The target is the IS66 family insertion sequence element accessory protein TnpB, from Arachidicoccus.

Target sequence: MGMIALTNSCRYFVYQEFCNMRMSFNGLGGLVNNHMDANLLSGDIFIFINRRKNQCKLLRYCDDGFELYHKKLTKGTFEVPASGEIEAFQLQLMLSGIVVDKFKKKNRFYLKNVG

Starting minibinder sequence: SLEDRVEAVEQRYQRIARVDEARFGVTIEVQVVDVEVENLPDGSKIVSVFVDLIVTGENINDVIHVVRIEHVPPQ

Folding the sequences together gives this model.
Amino acid sequence: MGMIALTNSCRYFVYQEFCNMRMSFNGLGGLVNNHMDANLLSGDIFIFINRRKNQCKLLRYCDDGFELYHKKLTKGTFEVPASGEIEAFQLQLMLSGIVVDKFKKKNRFYLKNVG
Amino acid sequence: SLEDRVEAVEQRYQRIARVDEARFGVTIEVQVVDVEVENLPDGSKIVSVFVDLIVTGENINDVIHVVRIEHVPPQ
């Protein structure tokens, strides 16, 4: 039970085009339904990244509601996974800029080799 | 009530914050910063609760913005 309950019981999908971070909840939901061939109500986590790779949004349905997370990096960029579907730990490393920076120094091959 | 719903959302993120503090060795302050209510024609509502997660730690200060969006059926 963390900020995002990162478990193997849900799937994590990265939208394969860059997105404007001003997009509303309704706009992002539309991308899921119409362009990701996915079920918005499945409980899966849908990840959207801007062209500069310094901001991301996560969209999730859980507990009869939606959550839209928005994170902007103060420095640097996200290392975007190559595949559209990723594992929980890849997302955790990406989202935790503080923790990811420390782990990236120790686990650089890990991010690339597990995607 | 709306007040009860907002408090439940805040407590949700308080619980999440305590877990992430332990996991990552950071301090997370939870602040509800806005609430929006949209009344729909069928008598239902969309309640949006805006929460900032203020993360501090060794050489780090960060803010994660969260919106919790809930549909409230007609009464």

Every structure and outcome here is a computer prediction, and none comes from a binding experiment.

## Round 1: R12->V

R12, in the binder's first helix, forms salt bridges with target D63 and E67. What does R12->V do to the starting design, our first incumbent?

Result: A large predicted loss. The variant cannot be placed on the target with confidence. Valine is short and uncharged, so the likely cost is the attraction to this acidic patch.

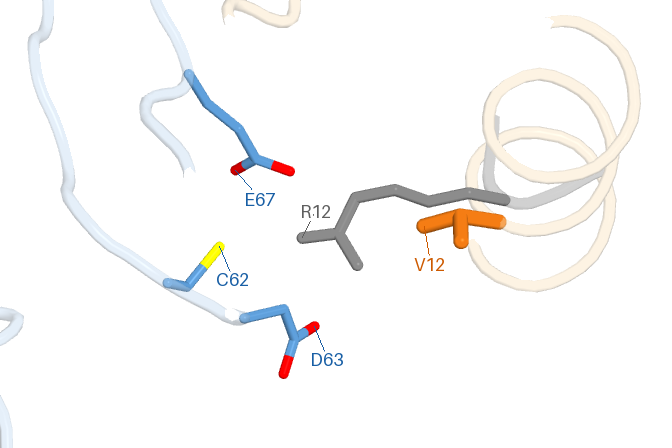
R12->V near target C62, D63 and E67, with the old side chain in gray, the new one in orange and target residues in blue. Each close-up shows one of several predicted models, with close polar atoms joined by dashes; the description keeps to bonds found in a majority of the models.

## Round 2: R68->M

R68, on the binder's third strand, hydrogen-bonds to the backbone of target C62 and D63, rests against G65 and forms a salt bridge with E67. How does R68->M fare?

Result: It underperforms badly in silico, with no reliable binding mode. Methionine offers a long, flexible chain but neither charge nor hydrogen-bond donors, which suggests that arginine's polar tip matters.

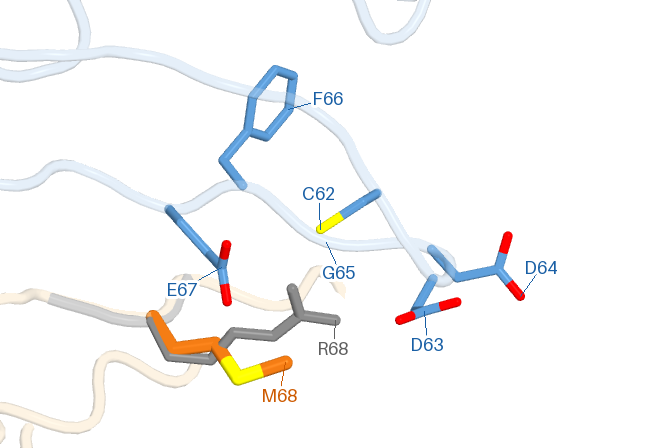
R68->M, laid onto the earlier design's pose, beside target residues C62 through E67.

## Round 3: V26->N and R68->T

Binder V26 sits in a loop and only grazes target I98, while R68 engages C62, D63, G65 and E67. What happens with V26->N and R68->T together?

Result: The pair is predicted to impair binding severely, and the complex becomes uncertain. Threonine suits a strand but lacks arginine's reach and charge. That could explain the loss, although the effect of V26->N cannot be separated out.

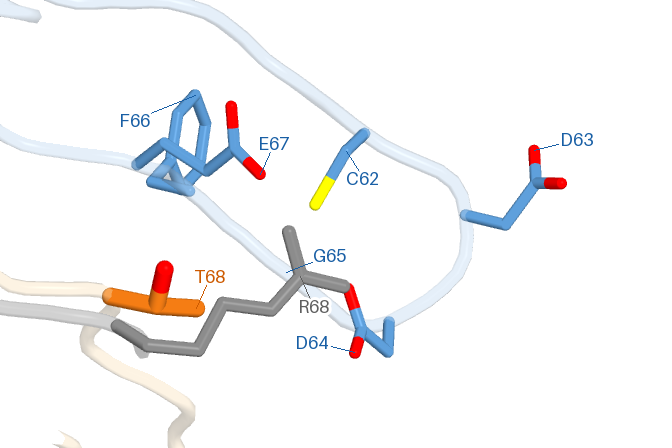
R68->T beside target residues C62 through E67.

## Round 4: I69->V

Binder I69, also on the third strand, leans on target F25 and makes a backbone hydrogen bond with F66. What does trimming a methyl group with I69->V do?

Result: It is predicted to weaken binding. Valine keeps both interactions, so the contacts alone do not explain the drop. The smaller side chain may fill the space beside F25 less snugly.

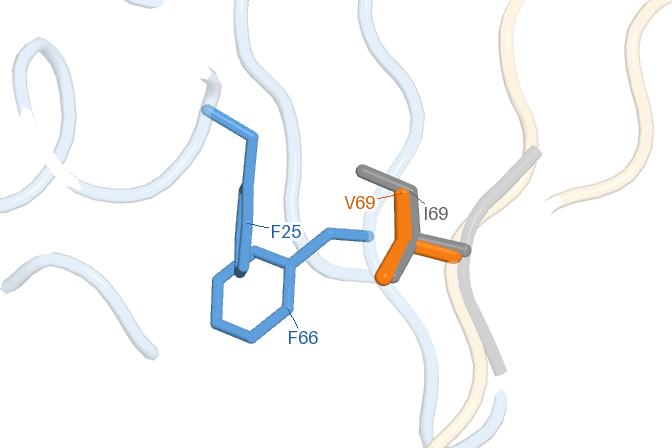
I69->V with target F25 and F66.

## Round 5: F24->S

F24, on the binder's first helix, lies against target Q92 and V99. What follows from F24->S?

Result: Predicted binding is about unchanged, and the incumbent stays. Serine makes no lasting contact, and the binder shifts, with its V19 leaving target M1 and its I60 leaving target I98. These contacts appear to be dispensable.

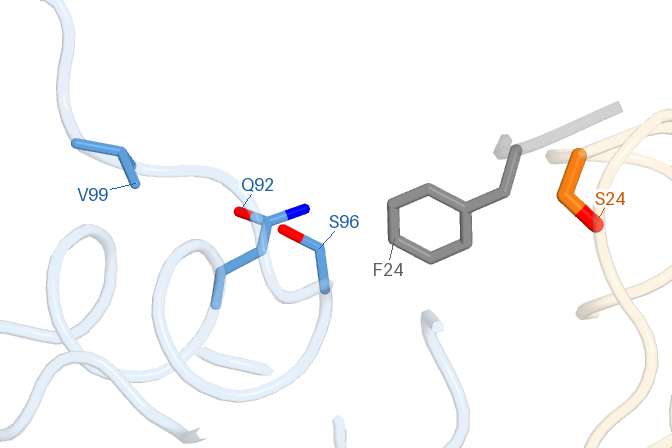
F24->S near target Q92, S96 and V99.

## Round 6: Y13->S

Y13, on the binder's first helix, sits against target E67 and hydrogen-bonds to it. How does Y13->S compare?

Result: It outperforms the incumbent in silico and takes its place. Serine has no consistent contact with the target, but new ones appear elsewhere: binder D20 with target I4, binder F24 with target A5, and binder V67 with target L68. Removing tyrosine may let the binder settle differently, and its hydrogen bond seems unnecessary.

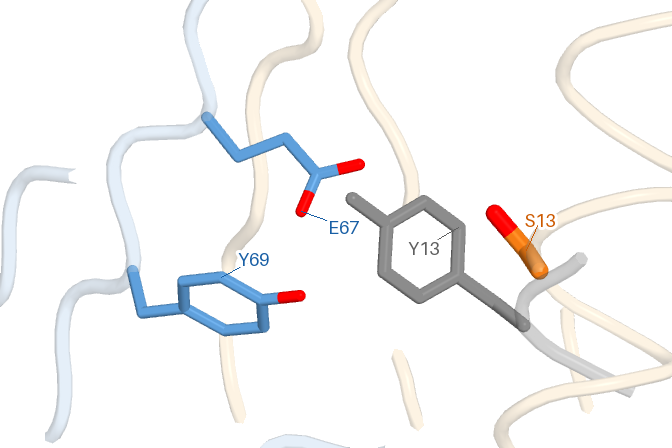
Y13->S near target E67 and Y69.

## Round 7: R68->E

In the incumbent, which now carries S13, binder R68 still bonds to the backbone of target C62 and D63, touches G65 and pairs with E67. What does reversing the charge with R68->E do?

Result: The predicted loss is large, and no dependable complex emerges. Glutamate cannot donate hydrogen bonds to backbone carbonyls, and it would probably be repelled by target D63 and E67.

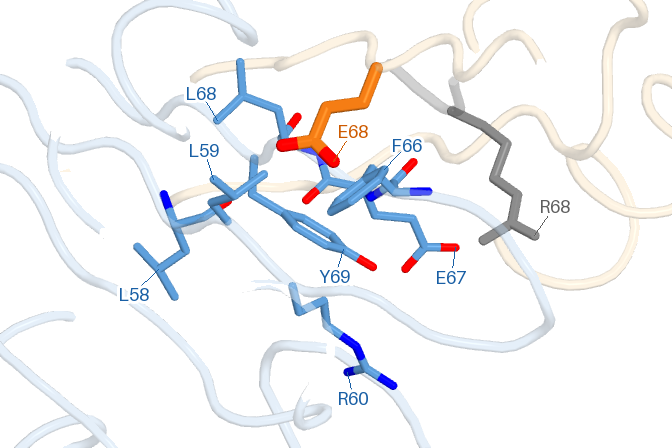
R68->E, laid onto the earlier design's pose, with target residues including R60, F66 and E67.

## Round 8: R23->K and R68->Y

R23, on the binder's first helix, touches target A5, and binder R68 holds the stretch from target C62 to E67. What comes of combining R23->K with R68->Y?

Result: Binding is predicted to weaken sharply, and the binder's placement is unresolved. Lysine preserves the charge at 23, whereas tyrosine gives up the salt bridge at 68. Earlier rounds make R68->Y the likelier cause, but this one does not isolate it.

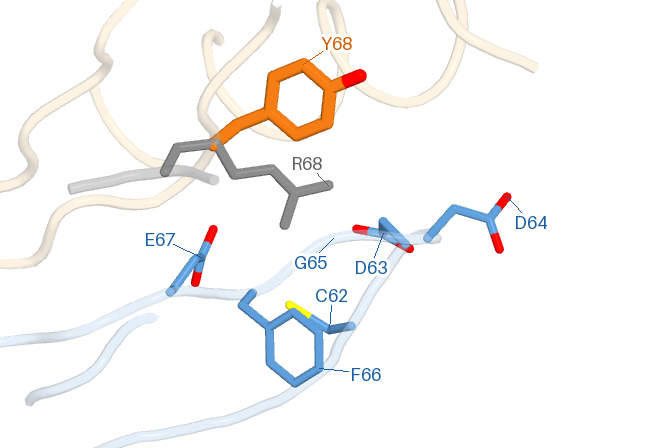
R68->Y, laid onto the earlier design's pose, beside target residues C62 through E67.

## Round 9: R68->K and I69->A

Binder R68 pairs with target E67 and the backbone of C62 and D63, while its neighbor I69 meets target F25 and F66. How do R68->K and I69->A perform together?

Result: They underperform by a wide margin in silico, leaving no trustworthy pose. Lysine keeps the charge but lacks arginine's broad, flat hydrogen-bonding group, and alanine removes most of the side chain facing F25. Either could be responsible, so lysine's suitability remains open.

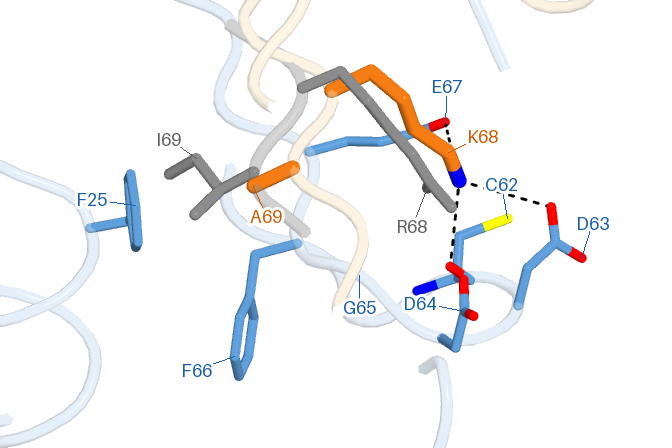
R68->K and I69->A with target F25 and residues C62 through E67.

## Round 10: I16->T

I16, on the binder's first helix, rests on G2 in the target's N-terminal loop. What is the effect of I16->T?

Result: A large predicted loss, with no convincing docked arrangement. Glycine has no side chain, so a bulky nonpolar partner can lie close against its backbone. Smaller, more polar threonine probably covers that surface poorly.

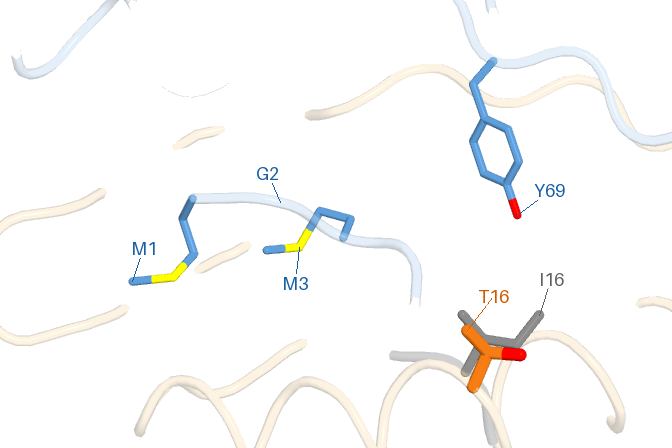
I16->T near target M1, G2, M3 and Y69.

## Round 11: R23->P

Binder R23 contacts target A5 from late in the first helix. What does R23->P do on its own?

Result: This replacement is predicted to impair binding greatly, and the pose becomes unreliable. Proline lacks the backbone NH that a helix uses for hydrogen bonding. It may distort the segment facing the target's N-terminus, so the loss need not mean that arginine itself is required.

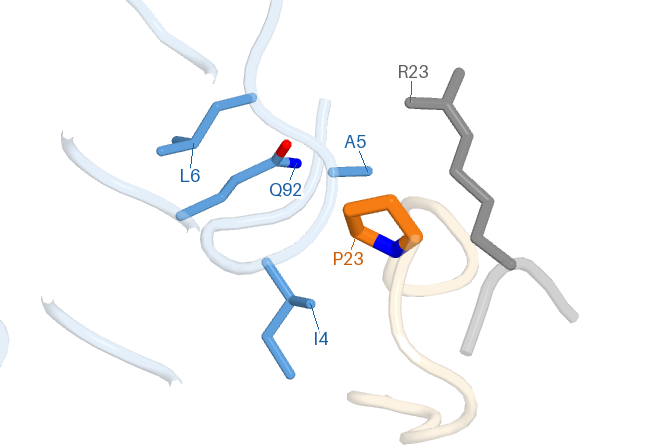
R23->P, laid onto the earlier design's pose, near target I4, A5, L6 and Q92.

## Round 12: I69->F

Binder I69 sets its side chain against target F25 and bonds through its backbone to F66. How does an aromatic ring fare here, with I69->F?

Result: The variant falls far short of the incumbent in silico and cannot be docked with confidence. The ring may crowd F25 and disturb the strand pairing. Since valine also underperforms, the site seems to want isoleucine's particular size and shape.

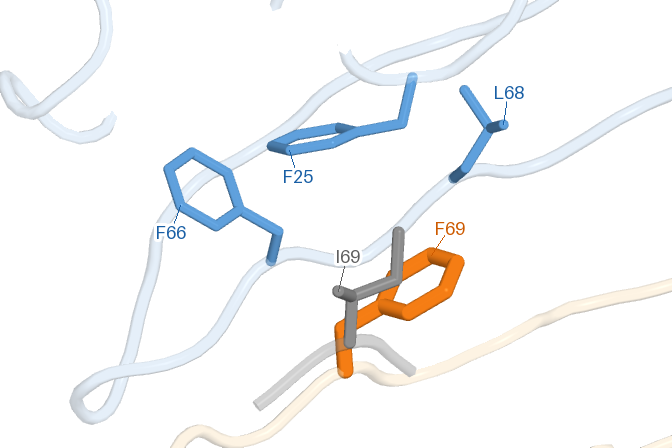
I69->F with target F25, F66 and L68.

## Round 13: R12->Q and I16->V

Binder R12 forms salt bridges with target D63 and E67, and binder I16, a helical turn away, covers target G2. What happens with R12->Q and I16->V?

Result: Predicted binding weakens drastically, with no well-defined complex. Glutamine is polar but neutral, and valine is nonpolar but shorter than isoleucine. The loss fits a need for charge at 12, bulk at 16 or both, but the shares cannot be assigned.

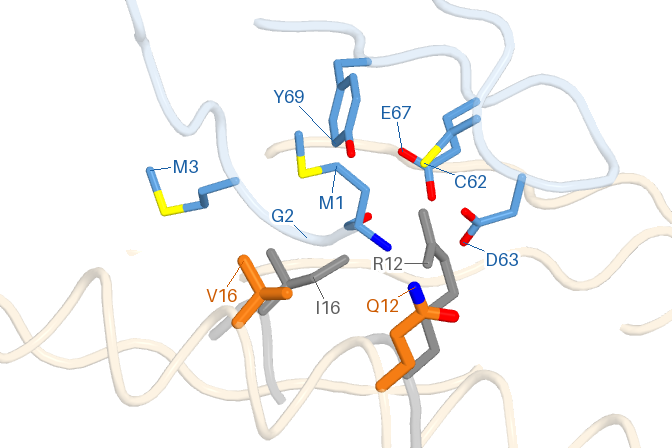
R12->Q and I16->V with target residues including G2, M3, D63 and E67.

## Round 14: I60->V

I60, on the binder's third strand, touches target I98 in the starting design but has no persistent target contact in the incumbent. What does I60->V change?

Result: It is predicted to improve binding, and V60 joins S13 in the new incumbent. Valine makes no regular contact either, so the interface offers no explanation. An effect on the binder's own fold is possible.

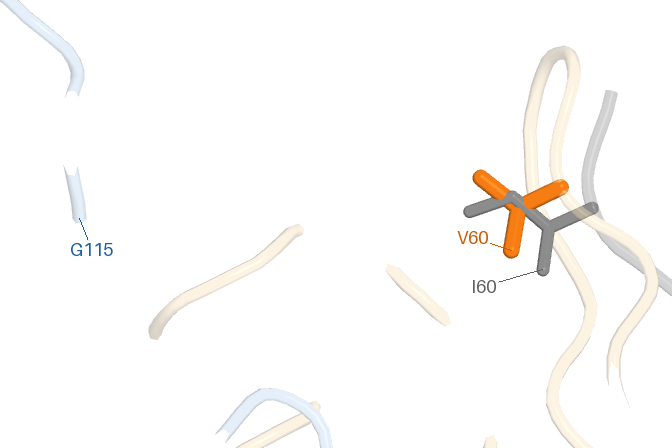
I60->V with target G115.

## Round 15: E3->P and S13->F

Binder E3 and S13 both belong to the first helix, and neither keeps in contact with the target. How do E3->P and S13->F fare as a pair?

Result: A predicted gain, and both are carried forward. P3 stays clear of the target, while F13 lies against target E67. Phenylalanine may supply useful aromatic surface without having to accommodate tyrosine's hydroxyl, and proline is often tolerated in a helix's first turn. Neither replacement is tested alone, so the credit stays with the pair.

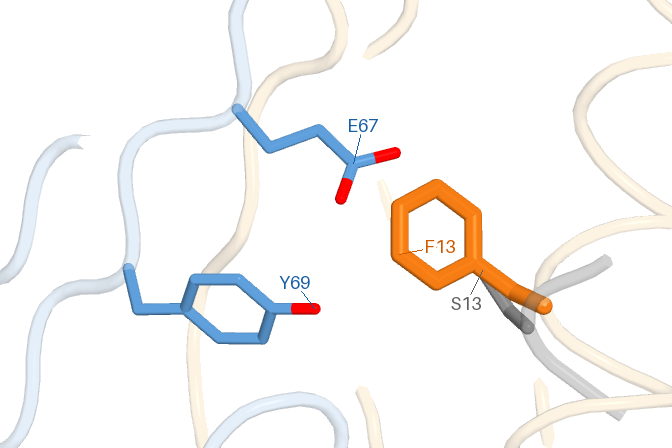
S13->F near target E67 and Y69.

## Round 16: R23->Q and N59->Y

Binder R23 touches target A5, while binder N59 sits in a loop with no sustained target contact. What do R23->Q and N59->Y do together?

Result: The combination is predicted to strengthen binding and becomes the incumbent. Q23 keeps the contact with A5, and Y59 does not engage the target, so the contacts do not reveal the source of the gain. Unlike proline, glutamine sits comfortably within a helix, and a positive charge appears unnecessary here.

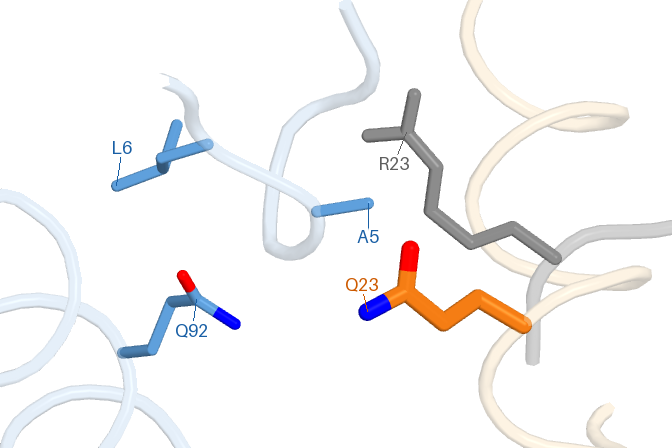
R23->Q near target A5, L6 and Q92.

## What the predictions favor

The best design overall carries E3->P, Y13->F (by way of serine), R23->Q, N59->Y and I60->V. It far outperforms the starting design in silico, and its interface is predicted with confidence.

Final sequence: SLPDRVEAVEQRFQRIARVDEAQFGVTIEVQVVDVEVENLPDGSKIVSVFVDLIVTGEYVNDVIHVVRIEHVPPQ

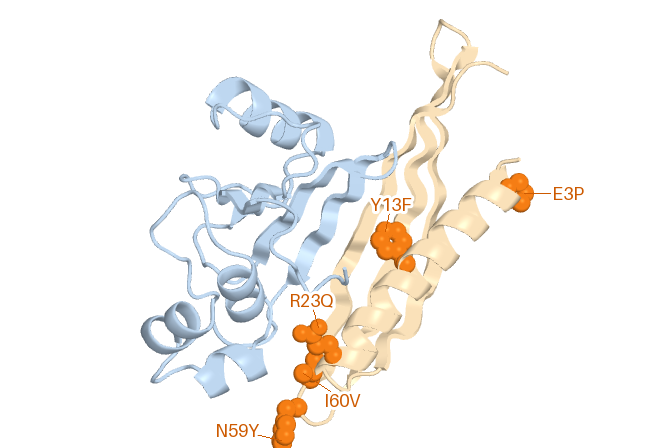
The whole final complex, with the target in pale blue, the binder in pale orange and side chains that differ from the start as orange spheres.

The predictions favor a binder that pairs its strand with the target's. Binder H65, V67 and I69 make backbone hydrogen bonds with target H70, L68 and F66, and binder D62 adds a salt bridge to target K71. Isoleucine is preferred at binder position 69, against target F25, over both a smaller and a larger side chain.

The acidic patch at target D63 and E67 favors arginine at binder positions 12 and 68, even though R12 ends up near the like charge of target R60. Every variant that gives up either arginine is a large predicted loss.

Along the target's N-terminus, the predictions favor a bulky nonpolar residue at binder 16, with I16 covering target G2 and M3. Binder D20 hydrogen-bonds to the backbone of target M3, I4 and A5, though it is never varied. Binder position 13 is more forgiving, accepting serine or a phenylalanine that meets target E67 and Y69, and position 23 accepts glutamine.

The changes to avoid are neutral or acidic residues at the arginine sites, a small polar residue at 16, a different size at 69 and proline at 23.